# Antibody variants against an archaeal Lrp/AsnC family regulator

The target was an Lrp/AsnC family transcriptional regulator from Archaea.

Target sequence: MMAIGFILITTLPGREQEVRDKLDKIKLVTSRWMLFGEYDLLARVHSDDEFSLTKCIVEEIRPIDGIADTKTLLGAEI

Starting Fv, with heavy (H:) and light (L:) chains each numbered sequentially: VH: QVQLVQSGAEVKKPGASVKVSCKAFGYTFTYHKIHWVRQAPGQGLEWVGWIRPDNGRTNYAQKFQGRVTMTRDTSISTAYMELSRLRSDDTAVYYCARKINKTHTLDIWGQGTMVTVSS VL: DIQMTQSPSSVSASVGDRVTIACRASESVLMLVNWYQQRPGKAPQLLIYAGSYLHSGVPSRFSGSGSGTDFTLTINSLQPEDFATYYCQQNFSEPLTFGGGTKLEIK

Backbone model:
Amino acid sequence: MMAIGFILITTLPGREQEVRDKLDKIKLVTSRWMLFGEYDLLARVHSDDEFSLTKCIVEEIRPIDGIADTKTLLGAEI
Amino acid sequence: QVQLVQSGAEVKKPGASVKVSCKAFGYTFTYHKIHWVRQAPGQGLEWVGWIRPDNGRTNYAQKFQGRVTMTRDTSISTAYMELSRLRSDDTAVYYCARKINKTHTLDIWGQGTMVTVSS
Amino acid sequence: DIQMTQSPSSVSASVGDRVTIACRASESVLMLVNWYQQRPGKAPQLLIYAGSYLHSGVPSRFSGSGSGTDFTLTINSLQPEDFATYYCQQNFSEPLTFGGGTKLEIK
Repeated sequence: MMAIGFILITTLPGREQEVRDKLDKIKLVTSRWMLFGEYDLLARVHSDDEFSLTKCIVEEIRPIDGIADTKTLLGAEI
Repeated sequence: QVQLVQSGAEVKKPGASVKVSCKAFGYTFTYHKIHWVRQAPGQGLEWVGWIRPDNGRTNYAQKFQGRVTMTRDTSISTAYMELSRLRSDDTAVYYCARKINKTHTLDIWGQGTMVTVSS
Repeated sequence: DIQMTQSPSSVSASVGDRVTIACRASESVLMLVNWYQQRPGKAPQLLIYAGSYLHSGVPSRFSGSGSGTDFTLTINSLQPEDFATYYCQQNFSEPLTFGGGTKLEIK
């Protein structure tokens, strides 16, 4: 089953570009955006299944230095 | 050396307010959210909310919205939780905990603050 | 809100036994479940994060598994210090929610 995740990211002050650059190196991160308001970045993760999605989140995104927090939203194809 | 130290036990009457403090040691206080979790006697753990110490932003569980206020003083690395309009079912141990971003876990917990609400 | 249902609520076991504790989420949380141990009169302590990753210093007799809605904590060869209450907790979405706990008692 195809799995799409949207990762809302808050960064430590002044670390937004550093985190963005690290997201760009992650294969499964297909897009990312700068946001205003409560969150600083949004990343779209596109994977073959929920296991691969979770592995990307836990092993590649969450450990990025400069991230203060993340929130995961599952996408569904309509 | 990393620890969270909370203020002492409180006894309150219904309708009063309580403010619990949580002082951080051994790490950069502004880098990690502080979560508040409570545990009524003999019961399980219940999430109250969090505060971002760097900017003061908060998120509260809906159950506590309108009665809880979380603040911090970065100059003394201390987080606060204030609960107003207390009632007997607010009797619980209130914990603060650090959320470590790398693992998204509550890895360091304060010792807990018993708040007893009785008439 | 995502409800986490733990079972059993208590279990009696002997030192050396293998014990499995279950946790069910009301909707998928991927693998984003933590497990905490709480000894009487103490704050909870982290055991496992993201379903199966051991926190630093946690003995290898503890293991976690599961994805989606069904999760387990397994303790192989129980030791005297393992008699405590165990909580699962989802960190997929807020509010963060905990299971009701499983009390592990010495037989």

All structures and binding outcomes described here were predicted computationally rather than measured.

## 1. L:Ser28 to Pro

The first candidate swapped L:Ser28, a CDR-L1 residue that only grazed target Glu50, for proline. The predicted effect on binding was about neutral, so the starting design remained the running best. Proline made no lasting contact, although nearby L:Leu30 picked up target Leu53. Position 28 probably lay too far out to matter much.

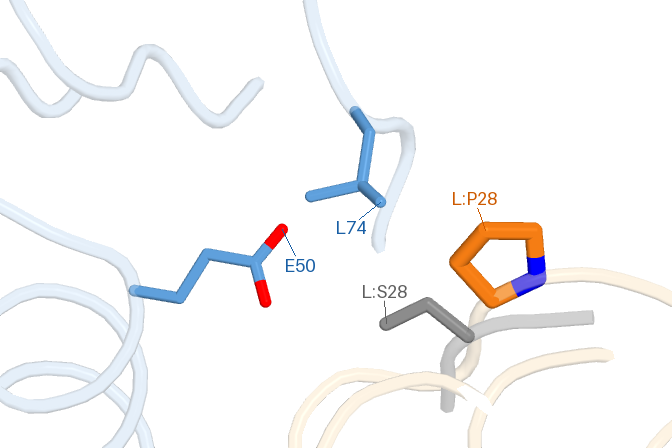
L:Ser28 to Pro, with the old side chain in gray, the new one in orange, and target Glu50 and Leu74 in blue. The close-ups each come from a single predicted structure, whose polar contacts are dashed; some don't hold up in repeat predictions, and the text doesn't count them.

## 2. H:Lys33 to Tyr

H:Lys33 in CDR-H1 lay against target Asp69 and formed a salt bridge with it. The tyrosine variant was predicted to gain affinity and became the running best. Tyrosine rested on both Ala68 and Asp69 of the target, which suggested that covering this strand with a ring was worth more here than a charge pair.

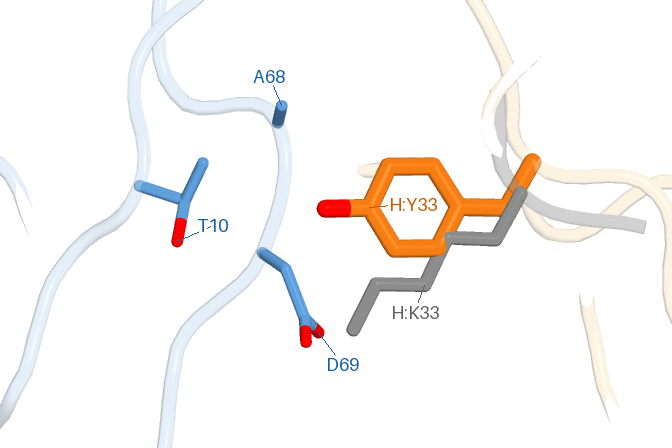
H:Lys33 to Tyr beside target Thr10, Ala68 and Asp69.

## 3. H:Asn101 to Arg

H:Asn101 in CDR-H3 touched target Ala68 and hydrogen-bonded to the backbone of target Ile67. Swapping it for arginine left the modelled complex about as stable, and asparagine stayed. Arginine kept both contacts, reached target Leu12 and formed a salt bridge with target Asp65, while H:Asp54 lost target Pro13. That loss, or the cost of ordering a long side chain, may have offset the gains.

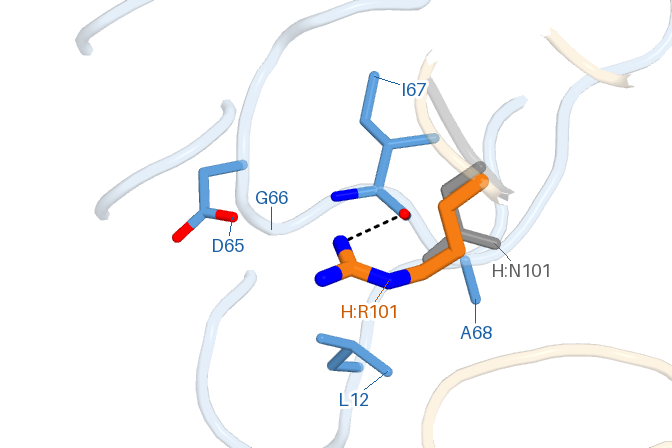
H:Asn101 to Arg among target Leu12, Asp65, Ile67 and Ala68.

## 4. H:Lys99 to Ala

This candidate put alanine in place of H:Lys99, a CDR-H3 residue salt-bridged to target Asp69. The predicted effect on binding was strongly negative, and the swap was dropped. The antibody could no longer be placed reliably on the target. With H:Lys33 already gone, this lysine had probably been an important remaining partner for the aspartate's charge.

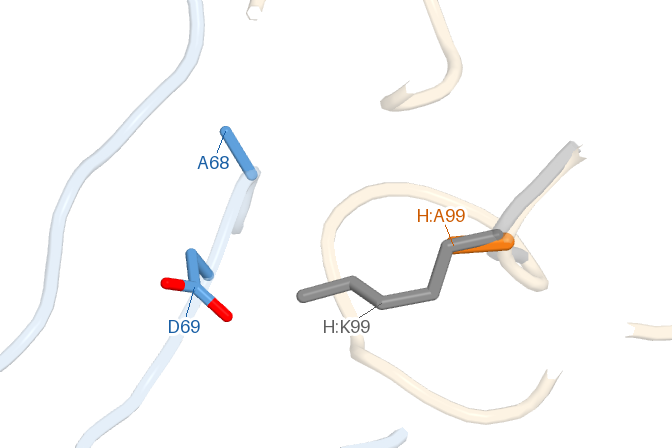
H:Lys99 to Ala, overlaid on the earlier design's pose, with target Ala68 and Asp69.

## 5. L:Phe92 to Leu

L:Phe92 in CDR-L3 rested on the target strand residues Thr72 and Leu74. The leucine variant was expected to keep roughly the affinity of the running best and was not adopted. Leucine touched only Thr72, so a smaller hydrophobic group seemed sufficient.

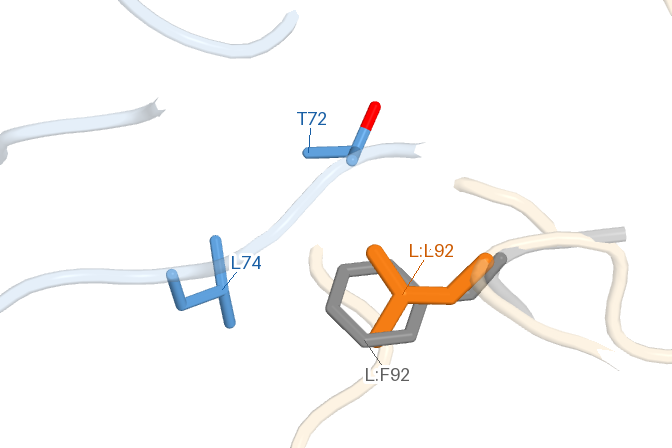
L:Phe92 to Leu near target Thr72 and Leu74.

## 6. H:Arg52 to Trp

H:Arg52 in CDR-H2 hydrogen-bonded to the backbone of target Thr11. Swapping it for tryptophan stabilized the predicted complex, giving a new running best. The indole traded that bond for packing against target Leu12 and Ala68. A broad ring probably suited these nonpolar side chains better than a charged group, which is costly to remove from water.

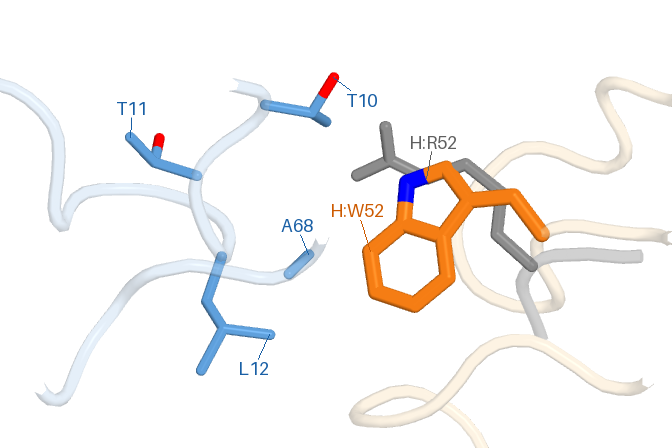
H:Arg52 to Trp with target Thr10, Thr11, Leu12 and Ala68.

## 7. H:Lys102 to Val

Valine replaced H:Lys102, a CDR-H3 residue that leaned on Pro63 in a target loop. The computed effect on binding was negative, so lysine was retained. Valine still touched Pro63, and the contacts did not explain the decline. Its branching close to the backbone may have suited the CDR's shape less well.

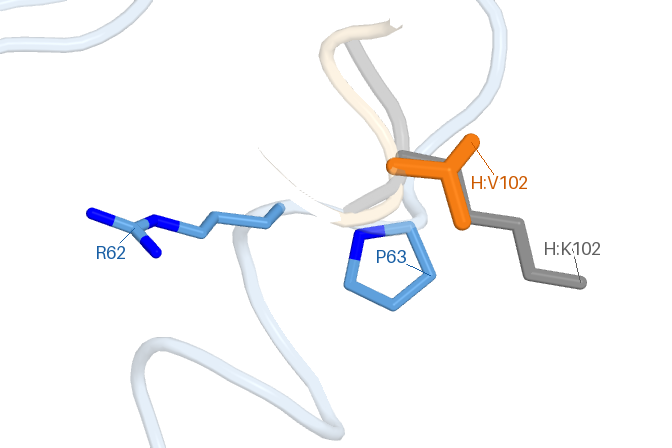
H:Lys102 to Val beside target Arg62 and Pro63.

## 8. H:His104 to Asp

H:His104 in CDR-H3 lay against target Arg62 and Thr70, hydrogen-bonding to the threonine's backbone and side chain. The aspartate variant was predicted to lose affinity and was set aside. Aspartate formed a salt bridge with Arg62 but gave up Thr70 and sat near the negative charge of target Asp69. L:Asn91 also lost its bond to Arg62, and H:Lys102 its contact with target Pro63. Repulsion and lost contacts likely outweighed the new bridge.

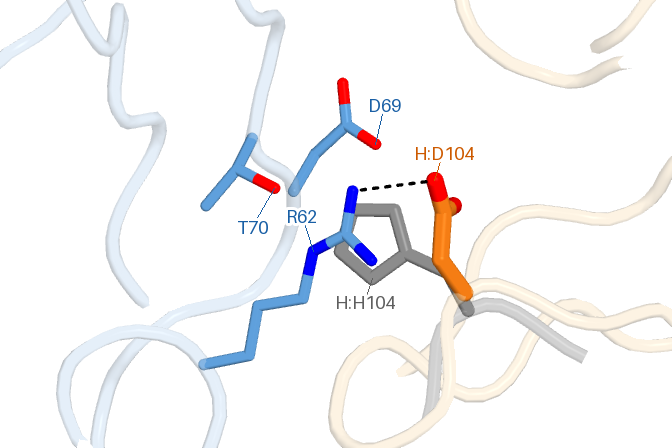
H:His104 to Asp among target Arg62, Asp69 and Thr70.

## 9. H:Asn101 to Tyr

In the model of the running best, H:Asn101 touched only target Ala68. Swapping it for tyrosine greatly destabilized the predicted complex, and the candidate was discarded. Tyrosine hydrogen-bonded to target Asp65 and lay against target Ile67 and Ala68, but L:Asn91 lost its bond to target Arg62. The contacts alone did not account for so large a drop, though fitting a rigid ring here may have strained the loop.

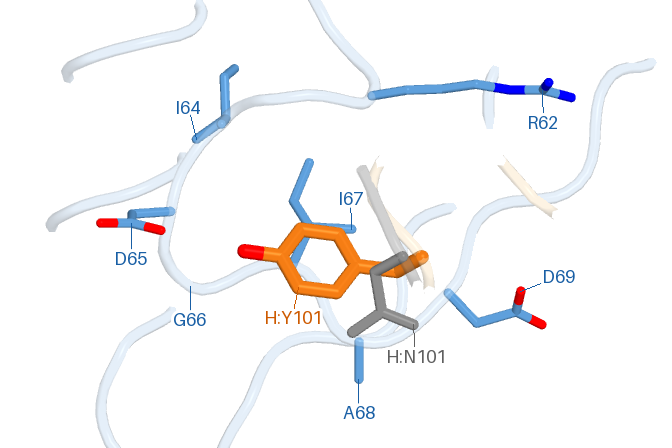
H:Asn101 to Tyr with target Arg62, Asp65, Ile67 and Ala68.

## 10. H:His104 to Gln

This swap put glutamine at H:His104, which contacted target Arg62 and hydrogen-bonded to target Thr70. The predicted effect on binding was positive, and the candidate became the running best. Glutamine packed against target Arg62 and Asp69 and bonded to the backbone of both Ala68 and Thr70, while L:Leu30 gained target Leu53. A flexible, neutral amide apparently matched this strand's backbone without the repulsion that aspartate had brought.

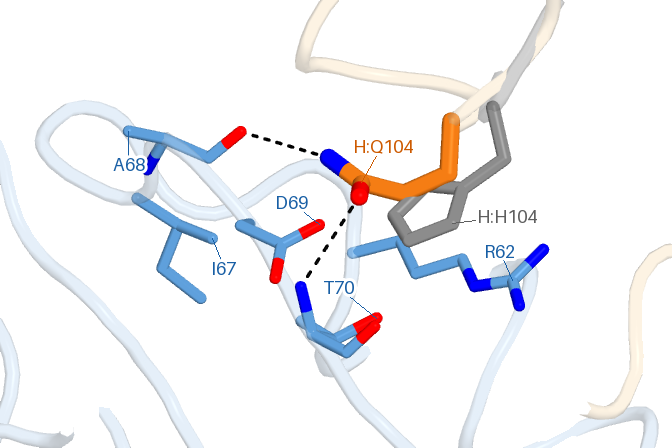
H:His104 to Gln beside target Arg62, Ala68, Asp69 and Thr70.

## 11. H:Asn101 to Phe

H:Asn101 now touched target Ile67 and Ala68 and hydrogen-bonded to the Ile67 backbone. The phenylalanine variant was predicted to lose a great deal of affinity and was not kept. No dependable bound arrangement emerged. Together with the tyrosine result, this suggested that the site had little room for an aromatic ring, whereas arginine could bend to fit.

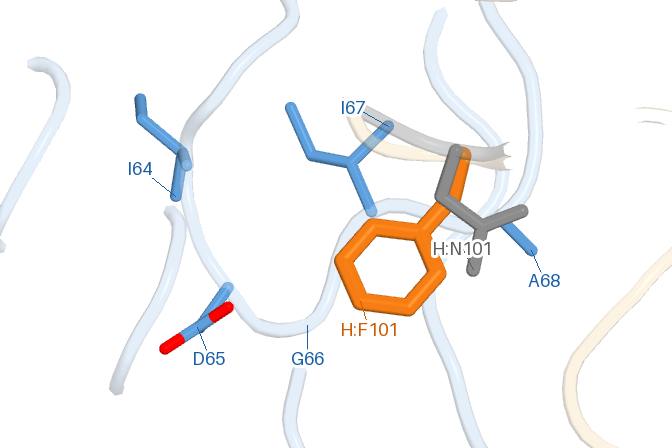
H:Asn101 to Phe near target Asp65, Gly66, Ile67 and Ala68.

## 12. L:Phe92 to Leu

L:Phe92, still against target Thr72 and Leu74, was again swapped for leucine, now alongside H:Trp52 and H:Gln104. The stability of the modelled complex was essentially unchanged, and phenylalanine stayed. This time leucine reached both residues. Hydrogen bonds also appeared from L:Ser28 to target Glu50 and from the L:Met31 backbone to target Thr54, without evident benefit. Either hydrophobic side chain seemed to serve this patch.

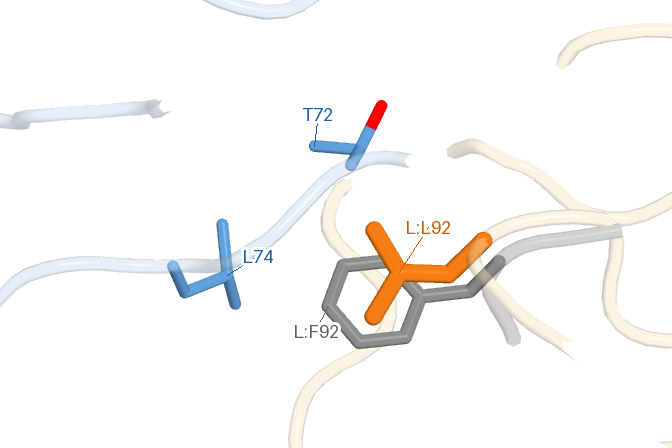
L:Phe92 to Leu with target Thr72 and Leu74.

## 13. H:Asn101 to Ser

Serine replaced H:Asn101, which lay against target Ile67 and Ala68 and bonded to the Ile67 backbone. The predicted effect on binding was negative, leaving the running best in place. Serine kept the hydrogen bond and the Ala68 contact but no longer packed against Ile67, and H:Gln104 lost its bond to the Ala68 backbone. Serine was probably too short to fill the site and support the neighboring interaction.

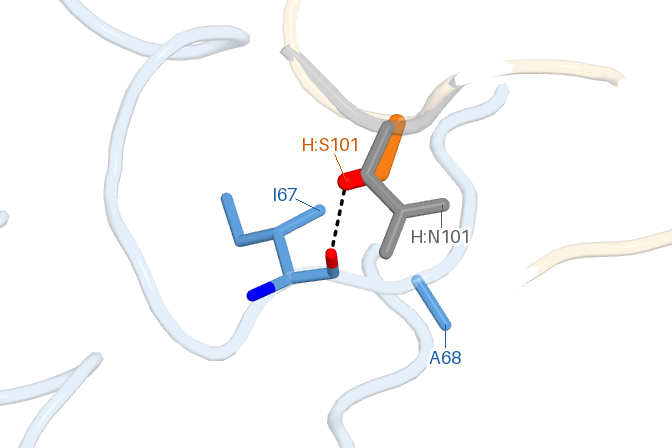
H:Asn101 to Ser beside target Ile67 and Ala68.

## 14. L:Asn91 to Glu

L:Asn91 in CDR-L3 made only glancing contact with target Arg62 at this stage. The glutamate variant was predicted to gain affinity and was carried forward as the running best. Glutamate formed a salt bridge with Arg62, and L:Glu94 no longer sat close to the like charge of target Asp69. Added reach and a complementary charge likely made a marginal contact useful.

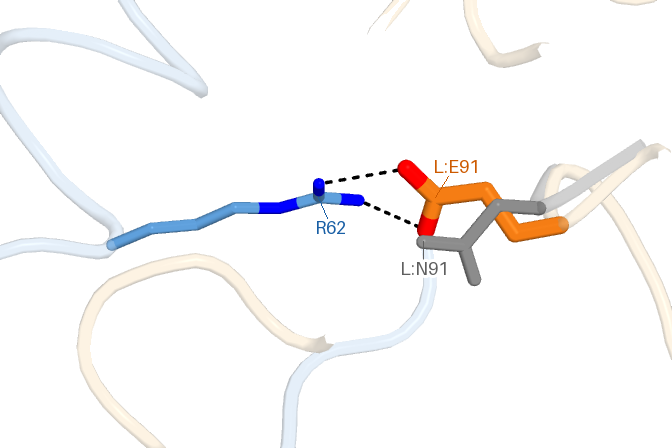
L:Asn91 to Glu with target Arg62.

## 15. H:Tyr33 to Pro

H:Tyr33 covered target Ala68 and Asp69. Swapping it for proline severely destabilized the computed complex, so tyrosine remained. Proline had no consistent contact with the target. Although H:Gln104 gained hydrogen bonds to target Asp69 and Thr70, H:Asp54 lost target Pro13, H:Asn101 stopped packing against target Ile67, and the H:Thr103 backbone lost its bond to target Arg62. Removing the ring and constraining the backbone probably unsettled the surrounding loops.

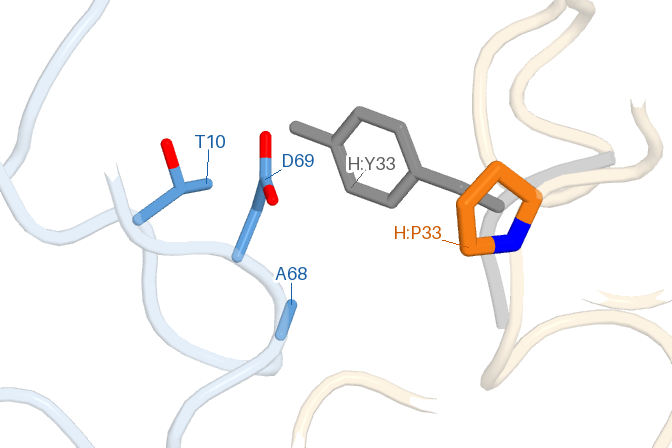
H:Tyr33 to Pro near target Thr10, Ala68 and Asp69.

## 16. H:Arg57 to Met

Methionine replaced H:Arg57 in CDR-H2, which held target Glu38 through packing, a salt bridge and a hydrogen bond to its backbone. The predicted effect on binding was strongly negative, and arginine was kept. Methionine preserved only the packing, suggesting that this acidic loop residue needed a charged, hydrogen-bonding partner.

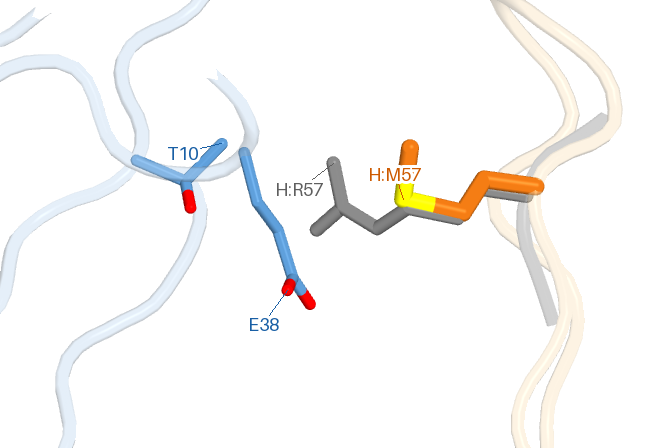
H:Arg57 to Met beside target Thr10 and Glu38.

## 17. H:Lys99 to Arg

H:Lys99 lay against target Asp69 and formed a salt bridge with it. The arginine variant was expected to lose much of the affinity and was rejected. Its position on the target was too uncertain to yield contacts. Since alanine had also fared badly, the site seemed to need lysine's shape as well as its charge, perhaps because a broad guanidinium group did not fit.

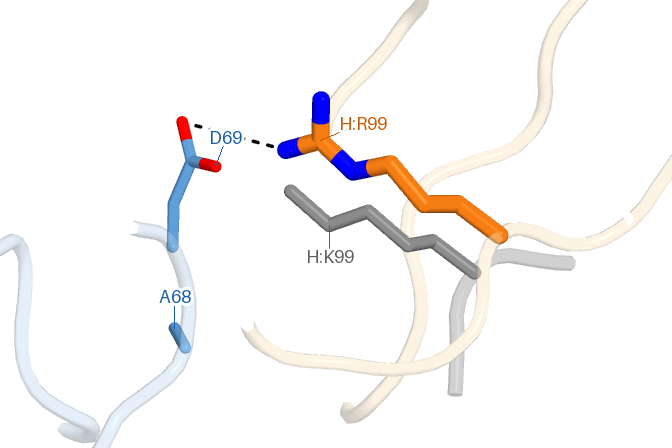
H:Lys99 to Arg with target Ala68 and Asp69.

## 18. L:Tyr49 to Leu

The framework residue L:Tyr49 just brushed Val58 on a target helix. Swapping it for leucine sharply destabilized the predicted complex, and the running best stood. The variant had no trustworthy placement on the target. So faint a contact did not explain the loss, but the tyrosine may have supported neighboring binding loops.

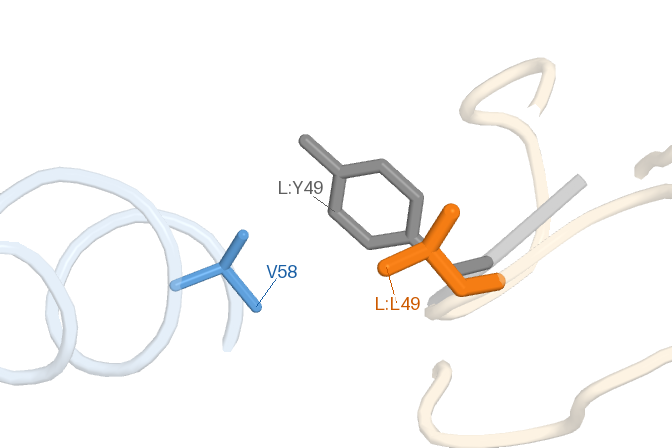
L:Tyr49 to Leu near target Val58.

## The overall best design

Candidate 14 was the best of the series, with predicted binding far better than the start and a confidently modelled interface. It carried H:Lys33 to Tyr, H:Arg52 to Trp, H:His104 to Gln and L:Asn91 to Glu.

Final sequence: VH: QVQLVQSGAEVKKPGASVKVSCKAFGYTFTYHYIHWVRQAPGQGLEWVGWIWPDNGRTNYAQKFQGRVTMTRDTSISTAYMELSRLRSDDTAVYYCARKINKTQTLDIWGQGTMVTVSS VL: DIQMTQSPSSVSASVGDRVTIACRASESVLMLVNWYQQRPGKAPQLLIYAGSYLHSGVPSRFSGSGSGTDFTLTINSLQPEDFATYYCQQEFSEPLTFGGGTKLEIK

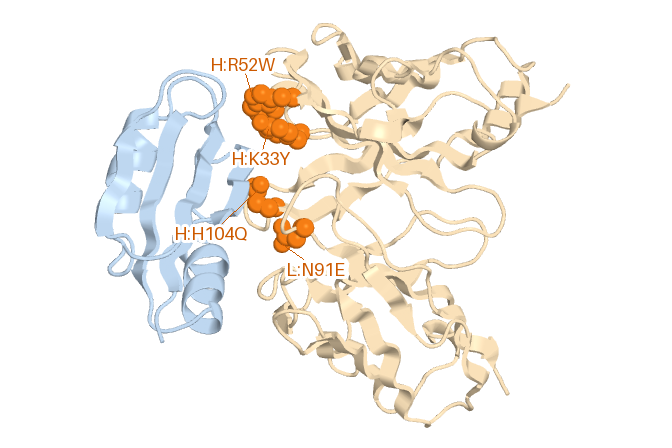
The whole final complex, with the target in pale blue, the binder in pale orange and the side chains that differ from the start as orange spheres.

## What this target wants from a binder

The predictions favored an interface centered on target Arg62 and the stretch from Ile67 to Thr70. Aromatic rings at H:33 and H:52 covered target Ala68 and its neighbors Asp69 and Leu12. Neutral amides, H:Asn101 and H:Gln104, bonded to the target backbone, although arginine was tolerated at H:101.

They also favored specific charge pairs: H:Lys99 with target Asp69, H:Arg57 with target Glu38, and L:Glu91 with target Arg62. Phenylalanine and leucine served about equally at L:92, over target Thr72 and Leu74. H:Lys102 and L:Tyr49 were worth keeping, for reasons their contacts did not reveal.

The predictions disfavored aromatic rings or a small serine at H:101, proline at H:33, an acid at H:104 beside target Asp69, and an uncharged methionine at H:57. At H:99, neither alanine nor even arginine could stand in for lysine. Extra contacts alone were a poor guide to predicted affinity, which seemed to depend on whether a side chain fitted without disturbing its neighbors.